The target is a BLUF domain-containing protein. Its site combines a patch of β-sheet, the neighboring loops and a helix near the C-terminus, and the binder is a 90-residue minibinder. Nothing here is measured: the structures and all changes in binding come from computation.

Target sequence: MPHTLCYVSSAKSSLTDLDIDHLFRVNKRNNTKYGISGILVYNYGNFLQILEGDKQTIYFLFEKISQDSRHNNIIKLIDASTDEHIFEGYDSGFVIVENSKKLNQLKKYLDWVKEAELNTVDKIINIVENFIVKK

Starting binder: SDDDDNKIITLVATAVLPLNGVEVEAETTKKVKRSQFKPGKMVVVSKTITNSKGETKEIQLLFMKLGDRVVVFVIPYGLVLSAKAEEVEN

Here is the predicted structure of the unmutated complex.
Amino acid sequence: MPHTLCYVSSAKSSLTDLDIDHLFRVNKRNNTKYGISGILVYNYGNFLQILEGDKQTIYFLFEKISQDSRHNNIIKLIDASTDEHIFEGYDSGFVIVENSKKLNQLKKYLDWVKEAELNTVDKIINIVENFIVKK
Amino acid sequence: SDDDDNKIITLVATAVLPLNGVEVEAETTKKVKRSQFKPGKMVVVSKTITNSKGETKEIQLLFMKLGDRVVVFVIPYGLVLSAKAEEVEN
Repeated sequence: MPHTLCYVSSAKSSLTDLDIDHLFRVNKRNNTKYGISGILVYNYGNFLQILEGDKQTIYFLFEKISQDSRHNNIIKLIDASTDEHIFEGYDSGFVIVENSKKLNQLKKYLDWVKEAELNTVDKIINIVENFIVKK
Repeated sequence: SDDDDNKIITLVATAVLPLNGVEVEAETTKKVKRSQFKPGKMVVVSKTITNSKGETKEIQLLFMKLGDRVVVFVIPYGLVLSAKAEEVEN
């Protein structure tokens, strides 16, 4: 069953850049291994992650993510069945977004998605845009 | 530095939310210590909204500081387009 889960969380303040890079590599490897598309965004000490794919697989991965000691304050923003996969065609299917160049590329992709897939993805796009927009 | 961490700030959010087809204006304020609301921290406020027909719903407002911005998410609505948030020093 197609499903989308979106959560935010806080990175532990003690994490080094290497710890965070390791977290990125493991997350991408696991999601790719299990056929999950989506994004993991790191910005201003917080994570936002979107998982698209099979419901049971997403819940399995989210249980592991929830036990990861490298972040806390994990809060689900979306947990719903969807027929639309926003990020399936984005780059390699699952993308780590951790610098301004990738943030800008993601913003441009979201602008394209808004023109193509109105109403059914508005919540997801709005959450991501608010998480990544800089002032 | 340590005195700044103990300073009380007020988180303010407003939103217009649909409840059973009727729009409800919600306004929330929460006083917290500066140490509780910095980049990498989150504050959650629970609230019951009531529409003009007397129907109620429990919501949670999640405040995050992203750089210099204050962002609010309204659970279970996700991000509400009308939602605005700010912090006010006392």

Each design is compared with the reference, the best design so far, beginning with this starting binder. All edits are to the binder.

What happens with L62T and L81Y together? Computed binding goes down. In the reference, binder Leu62 rests against target Ile75, and binder Leu81 against target Asn126. The new design cannot be placed reliably. Shorter, more polar threonine may cover Ile75 less well, but either edit could be responsible.

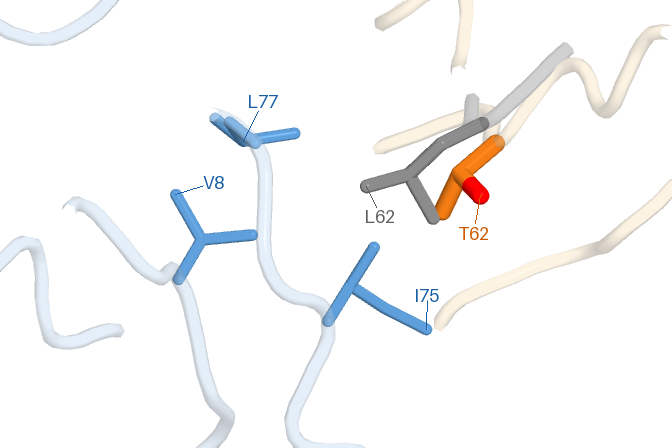
L62T near target Val8, Ile75 and Leu77, with the old side chain gray, the new one orange and target residues blue. Only one of the repeated predictions is pictured each time, with dashes for its possible hydrogen bonds; some don't hold up in repeat predictions, and the text doesn't count them.

How do M64S and K65Q fare? They are predicted to impair binding, and the pose becomes uncertain. Binder Met64 lies against target Val8 and Asn46, while its strand neighbor Lys65 only grazes Asn46. Serine is probably too small to replace methionine's nonpolar surface, though its effect is not isolated.

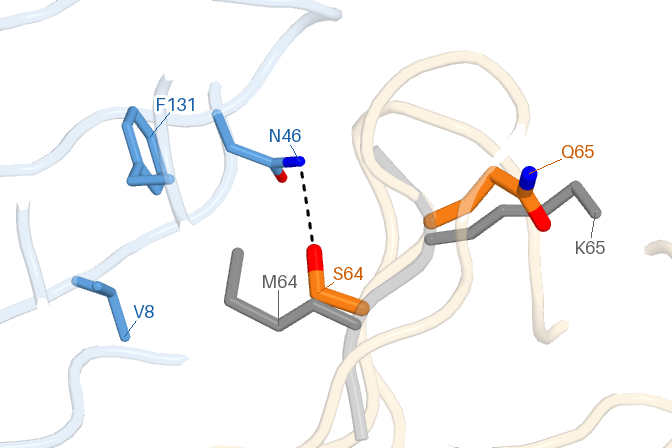
M64S and K65Q beside target Val8, Asn46 and Phe131.

What does S82A do on its own? Predicted affinity increases, and this design becomes the reference. Neither side chain holds a steady target contact from this strand position. Elsewhere, binder Leu66 gains contact with target Tyr44, and binder Val80 with target Asn126, so the benefit may come from a shift in how the binder sits.

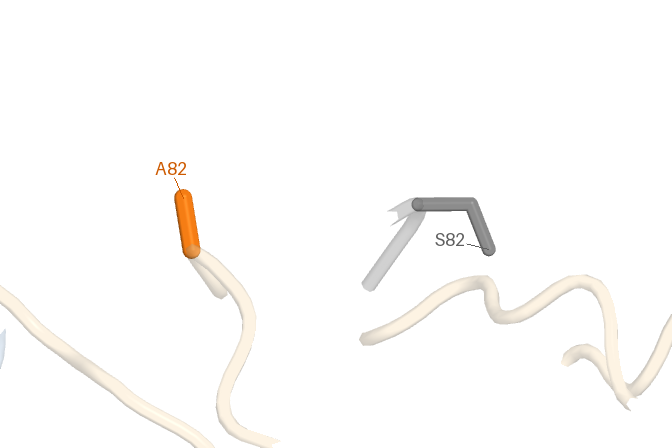
S82A, with the old binder laid onto the new pose and no target residue close enough to draw.

Where do P39M and R69S lead? Computed binding goes down sharply, leaving no dependable pose. Binder Pro39, in a loop, only brushes target Tyr44. Binder Arg69 hydrogen-bonds to the backbone of target Asn130 and Val133 and leans on Lys135. Serine lacks that reach, a plausible cause, although replacing the rigid proline may also matter.

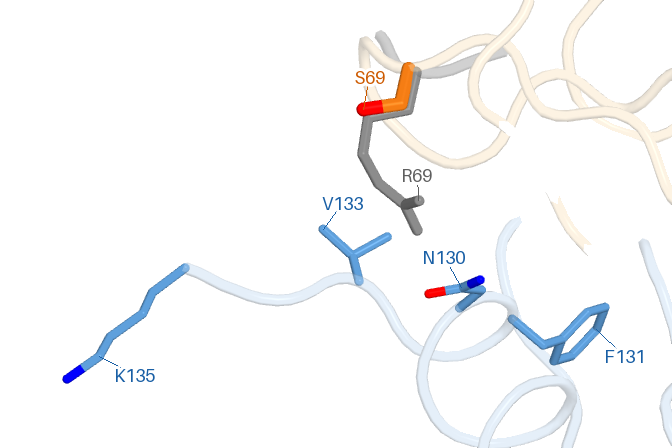
R69S near target Asn130, Phe131, Val133 and Lys135.

What comes of combining L66F, F73Y and Y77P? The trio is predicted to improve binding and is carried forward. Binder Phe66 keeps leucine's contacts with target Tyr44 and Phe131 and adds Asn43 and Asn46. Binder Tyr73 still lies against target Leu77 and Ile127, now touches Val8, and hydrogen-bonds to the backbone of Ile127 and Phe131.

In the adjoining loop, binder Pro77 gives up tyrosine's hydrogen bond to the backbone of target Lys123. Binder Gly40 also loses its bonds to target Ser10 and Tyr44, while the backbone of binder Lys65 gains one to target Asn46. The new aromatic contacts and hydrogen bonds seem to outweigh the losses.

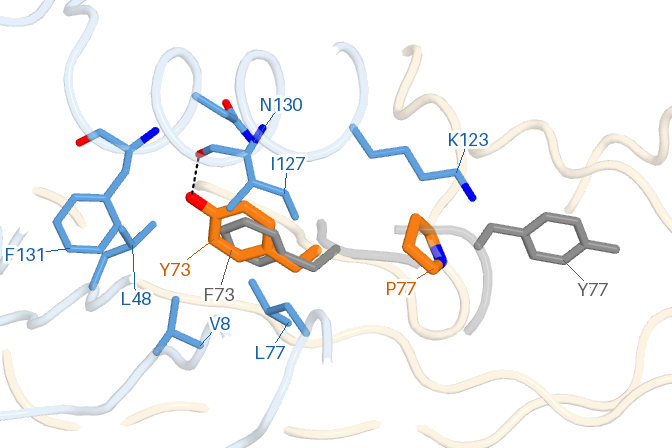
F73Y and Y77P among target residues including Leu77, Lys123, Ile127 and Phe131.

What is the effect of M42R? Predicted affinity decreases steeply. From its loop, binder Met42 touches target Ser9, Asn73 and Ile75. Arginine adds hydrogen bonds to Ser9, Ser10 and Asn46 but leaves Ile75, and binder Met64 and Lys65 both lose hold of target Asn46. The new bonds apparently cannot pay for bringing a charge into this partly nonpolar patch and disturbing its neighbors.

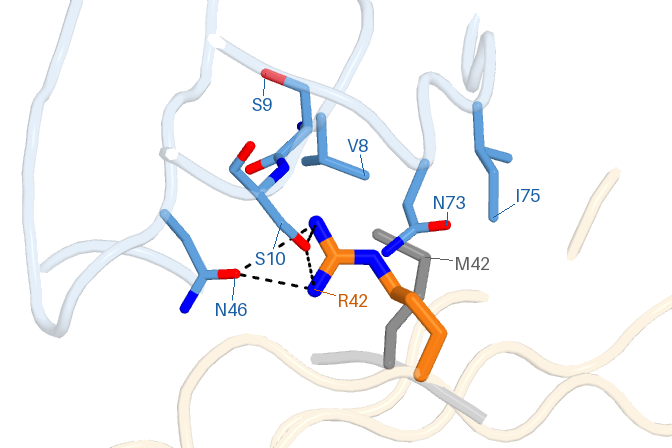
M42R beside target Ser9, Ser10, Asn46, Asn73 and Ile75.

How does a design with P76M and L79Y compare? The pair is computed to be favorable, giving a new reference. Neither strand position contacts the target steadily, before or after. Binder Gly40 recovers its bonds to target Ser10 and Tyr44, and binder Val80 meets target Leu77, while binder Met42 slips off target Ile75. The effect looks indirect, and the contacts do not reveal which edit produces it.

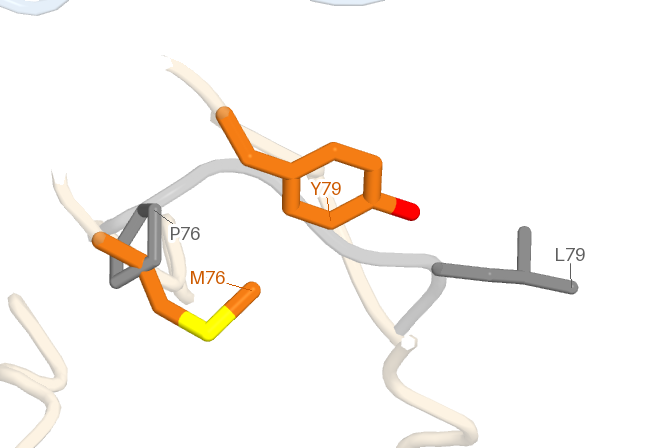
P76M and L79Y, with the old binder laid onto the new pose and no target residue within drawing range.

And A82G with K84P? Computed binding goes up, so both edits stay. In the current reference, binder Ala82 touches target Asn130 and makes a backbone hydrogen bond to Asn126. Glycine's backbone bonds to both, perhaps because having no side chain lets the strand approach the helix. Binder Pro84 skims target Asn130, where lysine had no lasting contact, and binder Tyr73 now touches Asn130 too.

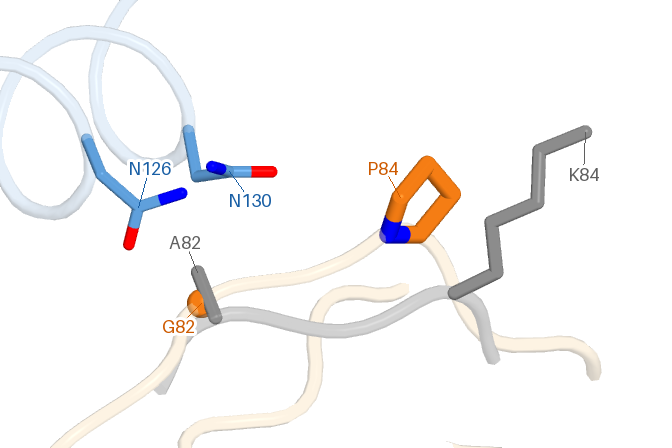
A82G and K84P next to target Asn126 and Asn130.

What follows from G40V alone? It is predicted to diminish binding. Binder Gly40 uses its backbone to hydrogen-bond with target Ser10 and the backbone of Tyr44. Valine trades these bonds for contact with target Asn73, and binder Arg69 loses its bond to the backbone of target Phe131. A branched side chain probably hinders the loop shape that glycine allows.

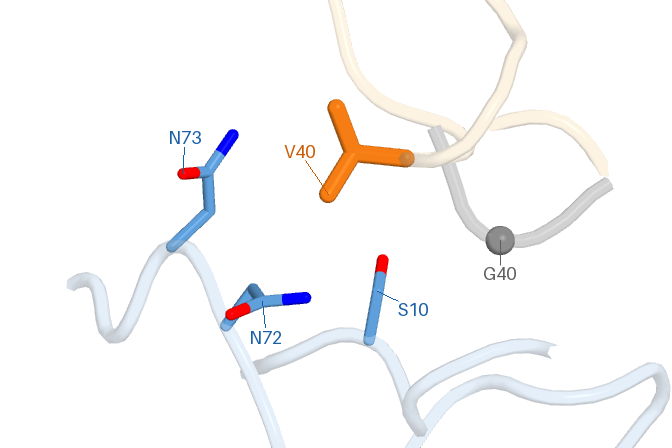
G40V near target Ser10, Asn72 and Asn73, with the old binder laid onto the new pose.

How do N20G and Y73F play out? Predicted affinity decreases. Binder loop position 20 has no lasting target contact either way. Binder Phe73 keeps the ring contacts with target Leu77, Ile127 and Asn130, but without a hydroxyl it cannot bond to the backbone of Ile127 and Phe131. Binder Arg69 also loses its bond to Phe131. The missing hydroxyl is the likeliest explanation, though N20G may contribute.

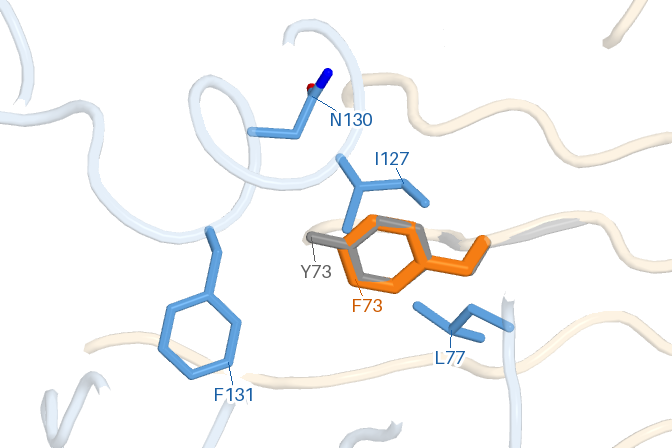
Y73F beside target Leu77, Ile127, Asn130 and Phe131.

What about G40P, M64I and V80P? Together they are computed to be strongly unfavorable. Binder Pro40 keeps the bond to target Ser10 and touches Gly45, but has no backbone NH and loses the bond to Tyr44. Binder Ile64 hardly reaches target Val8 and Asn46, and binder Pro80 keeps target Ile127 but drops Lys123. Binder Lys65 and Phe66 also leave target Asn46, suggesting a general loosening that cannot be assigned to one edit.

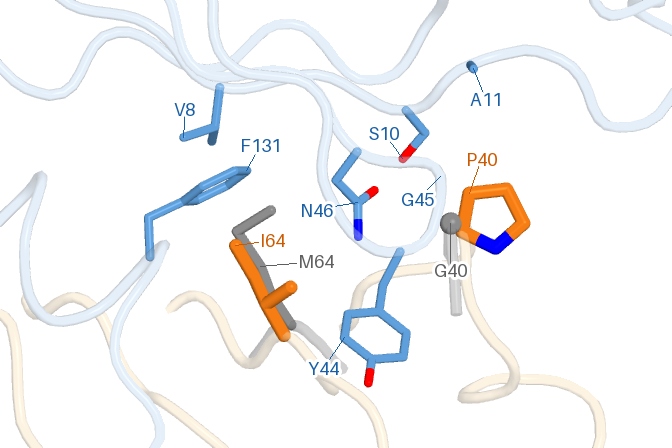
G40P and M64I near target Val8, Ser10, Tyr44, Gly45 and Asn46.

What does M64L change? Computed binding stays about level, and the reference is retained. Leucine keeps methionine's contact with target Asn46 but not Val8. Binder Val44 gains target Ile75, while binder Tyr73 loses its contact with target Asn130. A nonpolar side chain of similar size appears to be tolerated here.

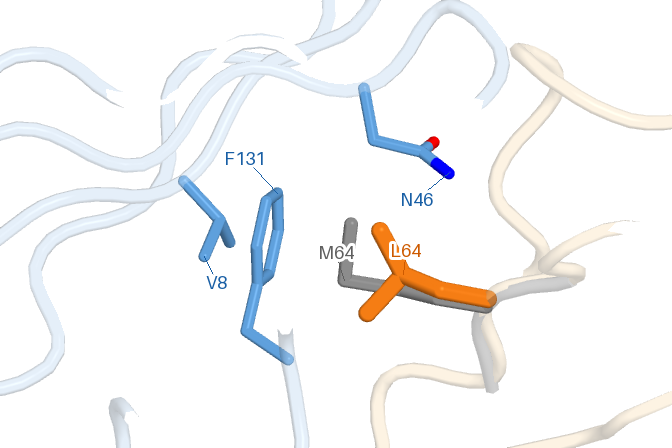
M64L beside target Val8, Asn46 and Phe131.

How do E55D and F66Q turn out? They are predicted to impair binding. Binder position 55 stays off the interface. Binder Gln66 still touches target Tyr44 and Phe131 and hydrogen-bonds to Asn46 and the Phe131 backbone, but no longer reaches Asn43. Binder Val72 and Ala83 gain bonds to target Asn130 as binder Arg69 and Gly82 lose theirs. An aromatic ring probably suits these aromatic neighbors better than an amide does.

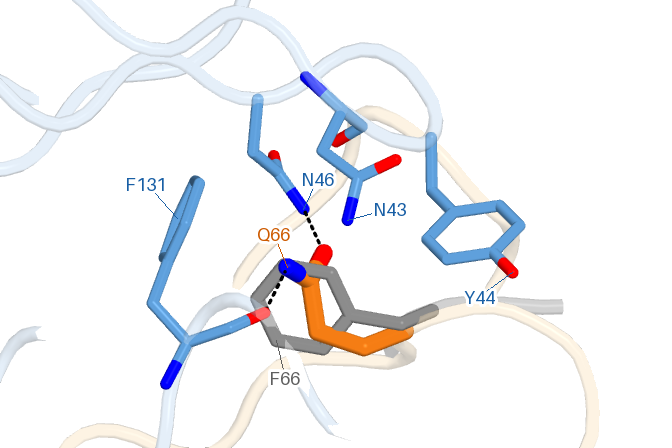
F66Q among target Asn43, Tyr44, Asn46 and Phe131.

What results from G67F with Y73N? Predicted affinity decreases greatly, and no trustworthy pose emerges. Binder Gly67 sits in a loop just brushing target Tyr44, where a ring may be hard to accommodate. Asparagine at binder position 73 can hydrogen-bond, but is likely too short to both cover target Leu77 and reach the Ile127 and Phe131 backbone.

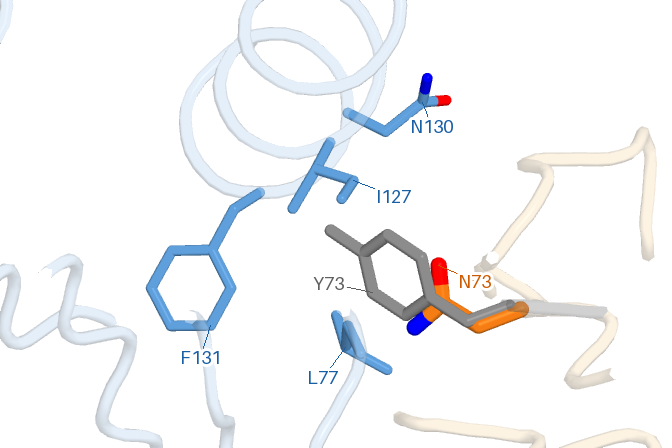
Y73N near target Leu77, Ile127, Asn130 and Phe131, with the variant laid onto the earlier design's pose.

How about Y73V with A83G? Computed binding goes down a long way, with the binder's placement unresolved. Binder Ala83 has only a glancing contact with target Asn130, though glycine could loosen its strand. Valine is nonpolar but offers neither the ring that binder Tyr73 lays on target Leu77 and Ile127 nor its hydroxyl, which may be the larger loss.

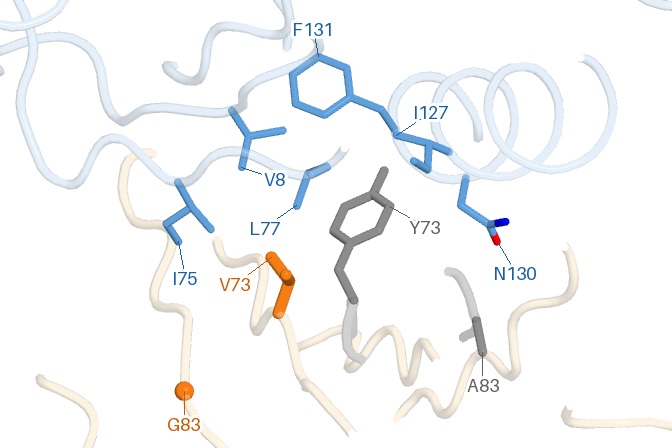
Y73V and A83G near target Leu77, Ile127, Asn130 and Phe131.

What do Y73R, I75M and G82N bring? They are predicted to diminish binding severely, and the pose is in doubt. Arginine would put a charge where binder Tyr73 meets nonpolar target Leu77 and Ile127. Methionine replaces binder Ile75, which also rests on Leu77, and asparagine adds bulk where the backbone of binder Gly82 bonds to target Asn126 and Asn130. Any of these could contribute.

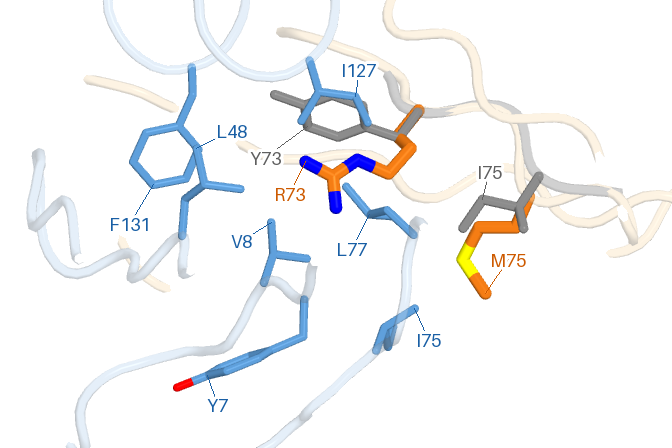
Y73R and I75M near target Val8, Ile75, Leu77 and Ile127, with the variant laid onto the earlier design's pose.

The best design overall is the reference reached with A82G and K84P. Relative to the start it carries L66F, F73Y, P76M, Y77P, L79Y, S82G and K84P. Its predicted binding is far better, and its interface is modelled with confidence.

Final binder: SDDDDNKIITLVATAVLPLNGVEVEAETTKKVKRSQFKPGKMVVVSKTITNSKGETKEIQLLFMKFGDRVVVYVIMPGYVLGAPAEEVEN

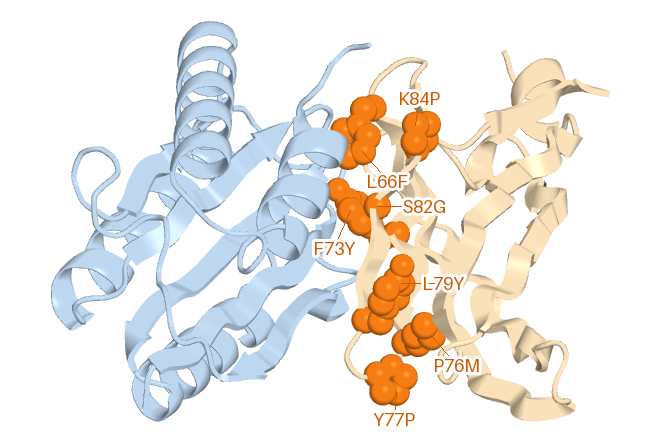
The whole final complex, with the target pale blue, the binder pale orange and side chains that differ from the start as orange spheres.

For this target, the predictions favor nonpolar coverage of the sheet, with hydrogen bonds around its edges. Binder position 73 does best with tyrosine, its ring on target Leu77 and Ile127 and its hydroxyl at the target backbone. Binder Phe66 suits target Tyr44 and Phe131, and binder Arg69 reaches the target backbone at Asn130, Phe131 and Val133. Binder Met42, Leu62, Met64 (or leucine), Ile75 and Val80 supply nonpolar contact across target Val8, Ile75, Leu77 and Ile127. Glycine is favored at binder positions 40 and 82, where the backbone does the bonding.

The predictions argue against arginine at binder position 42 and valine at 40. Less directly, since these edits came with others, they disfavor small or polar replacements at 62, 64 and 66, shortening Arg69, and giving up the ring or hydroxyl of Tyr73. New hydrogen bonds are not expected to help when they displace well-fitted nonpolar contacts.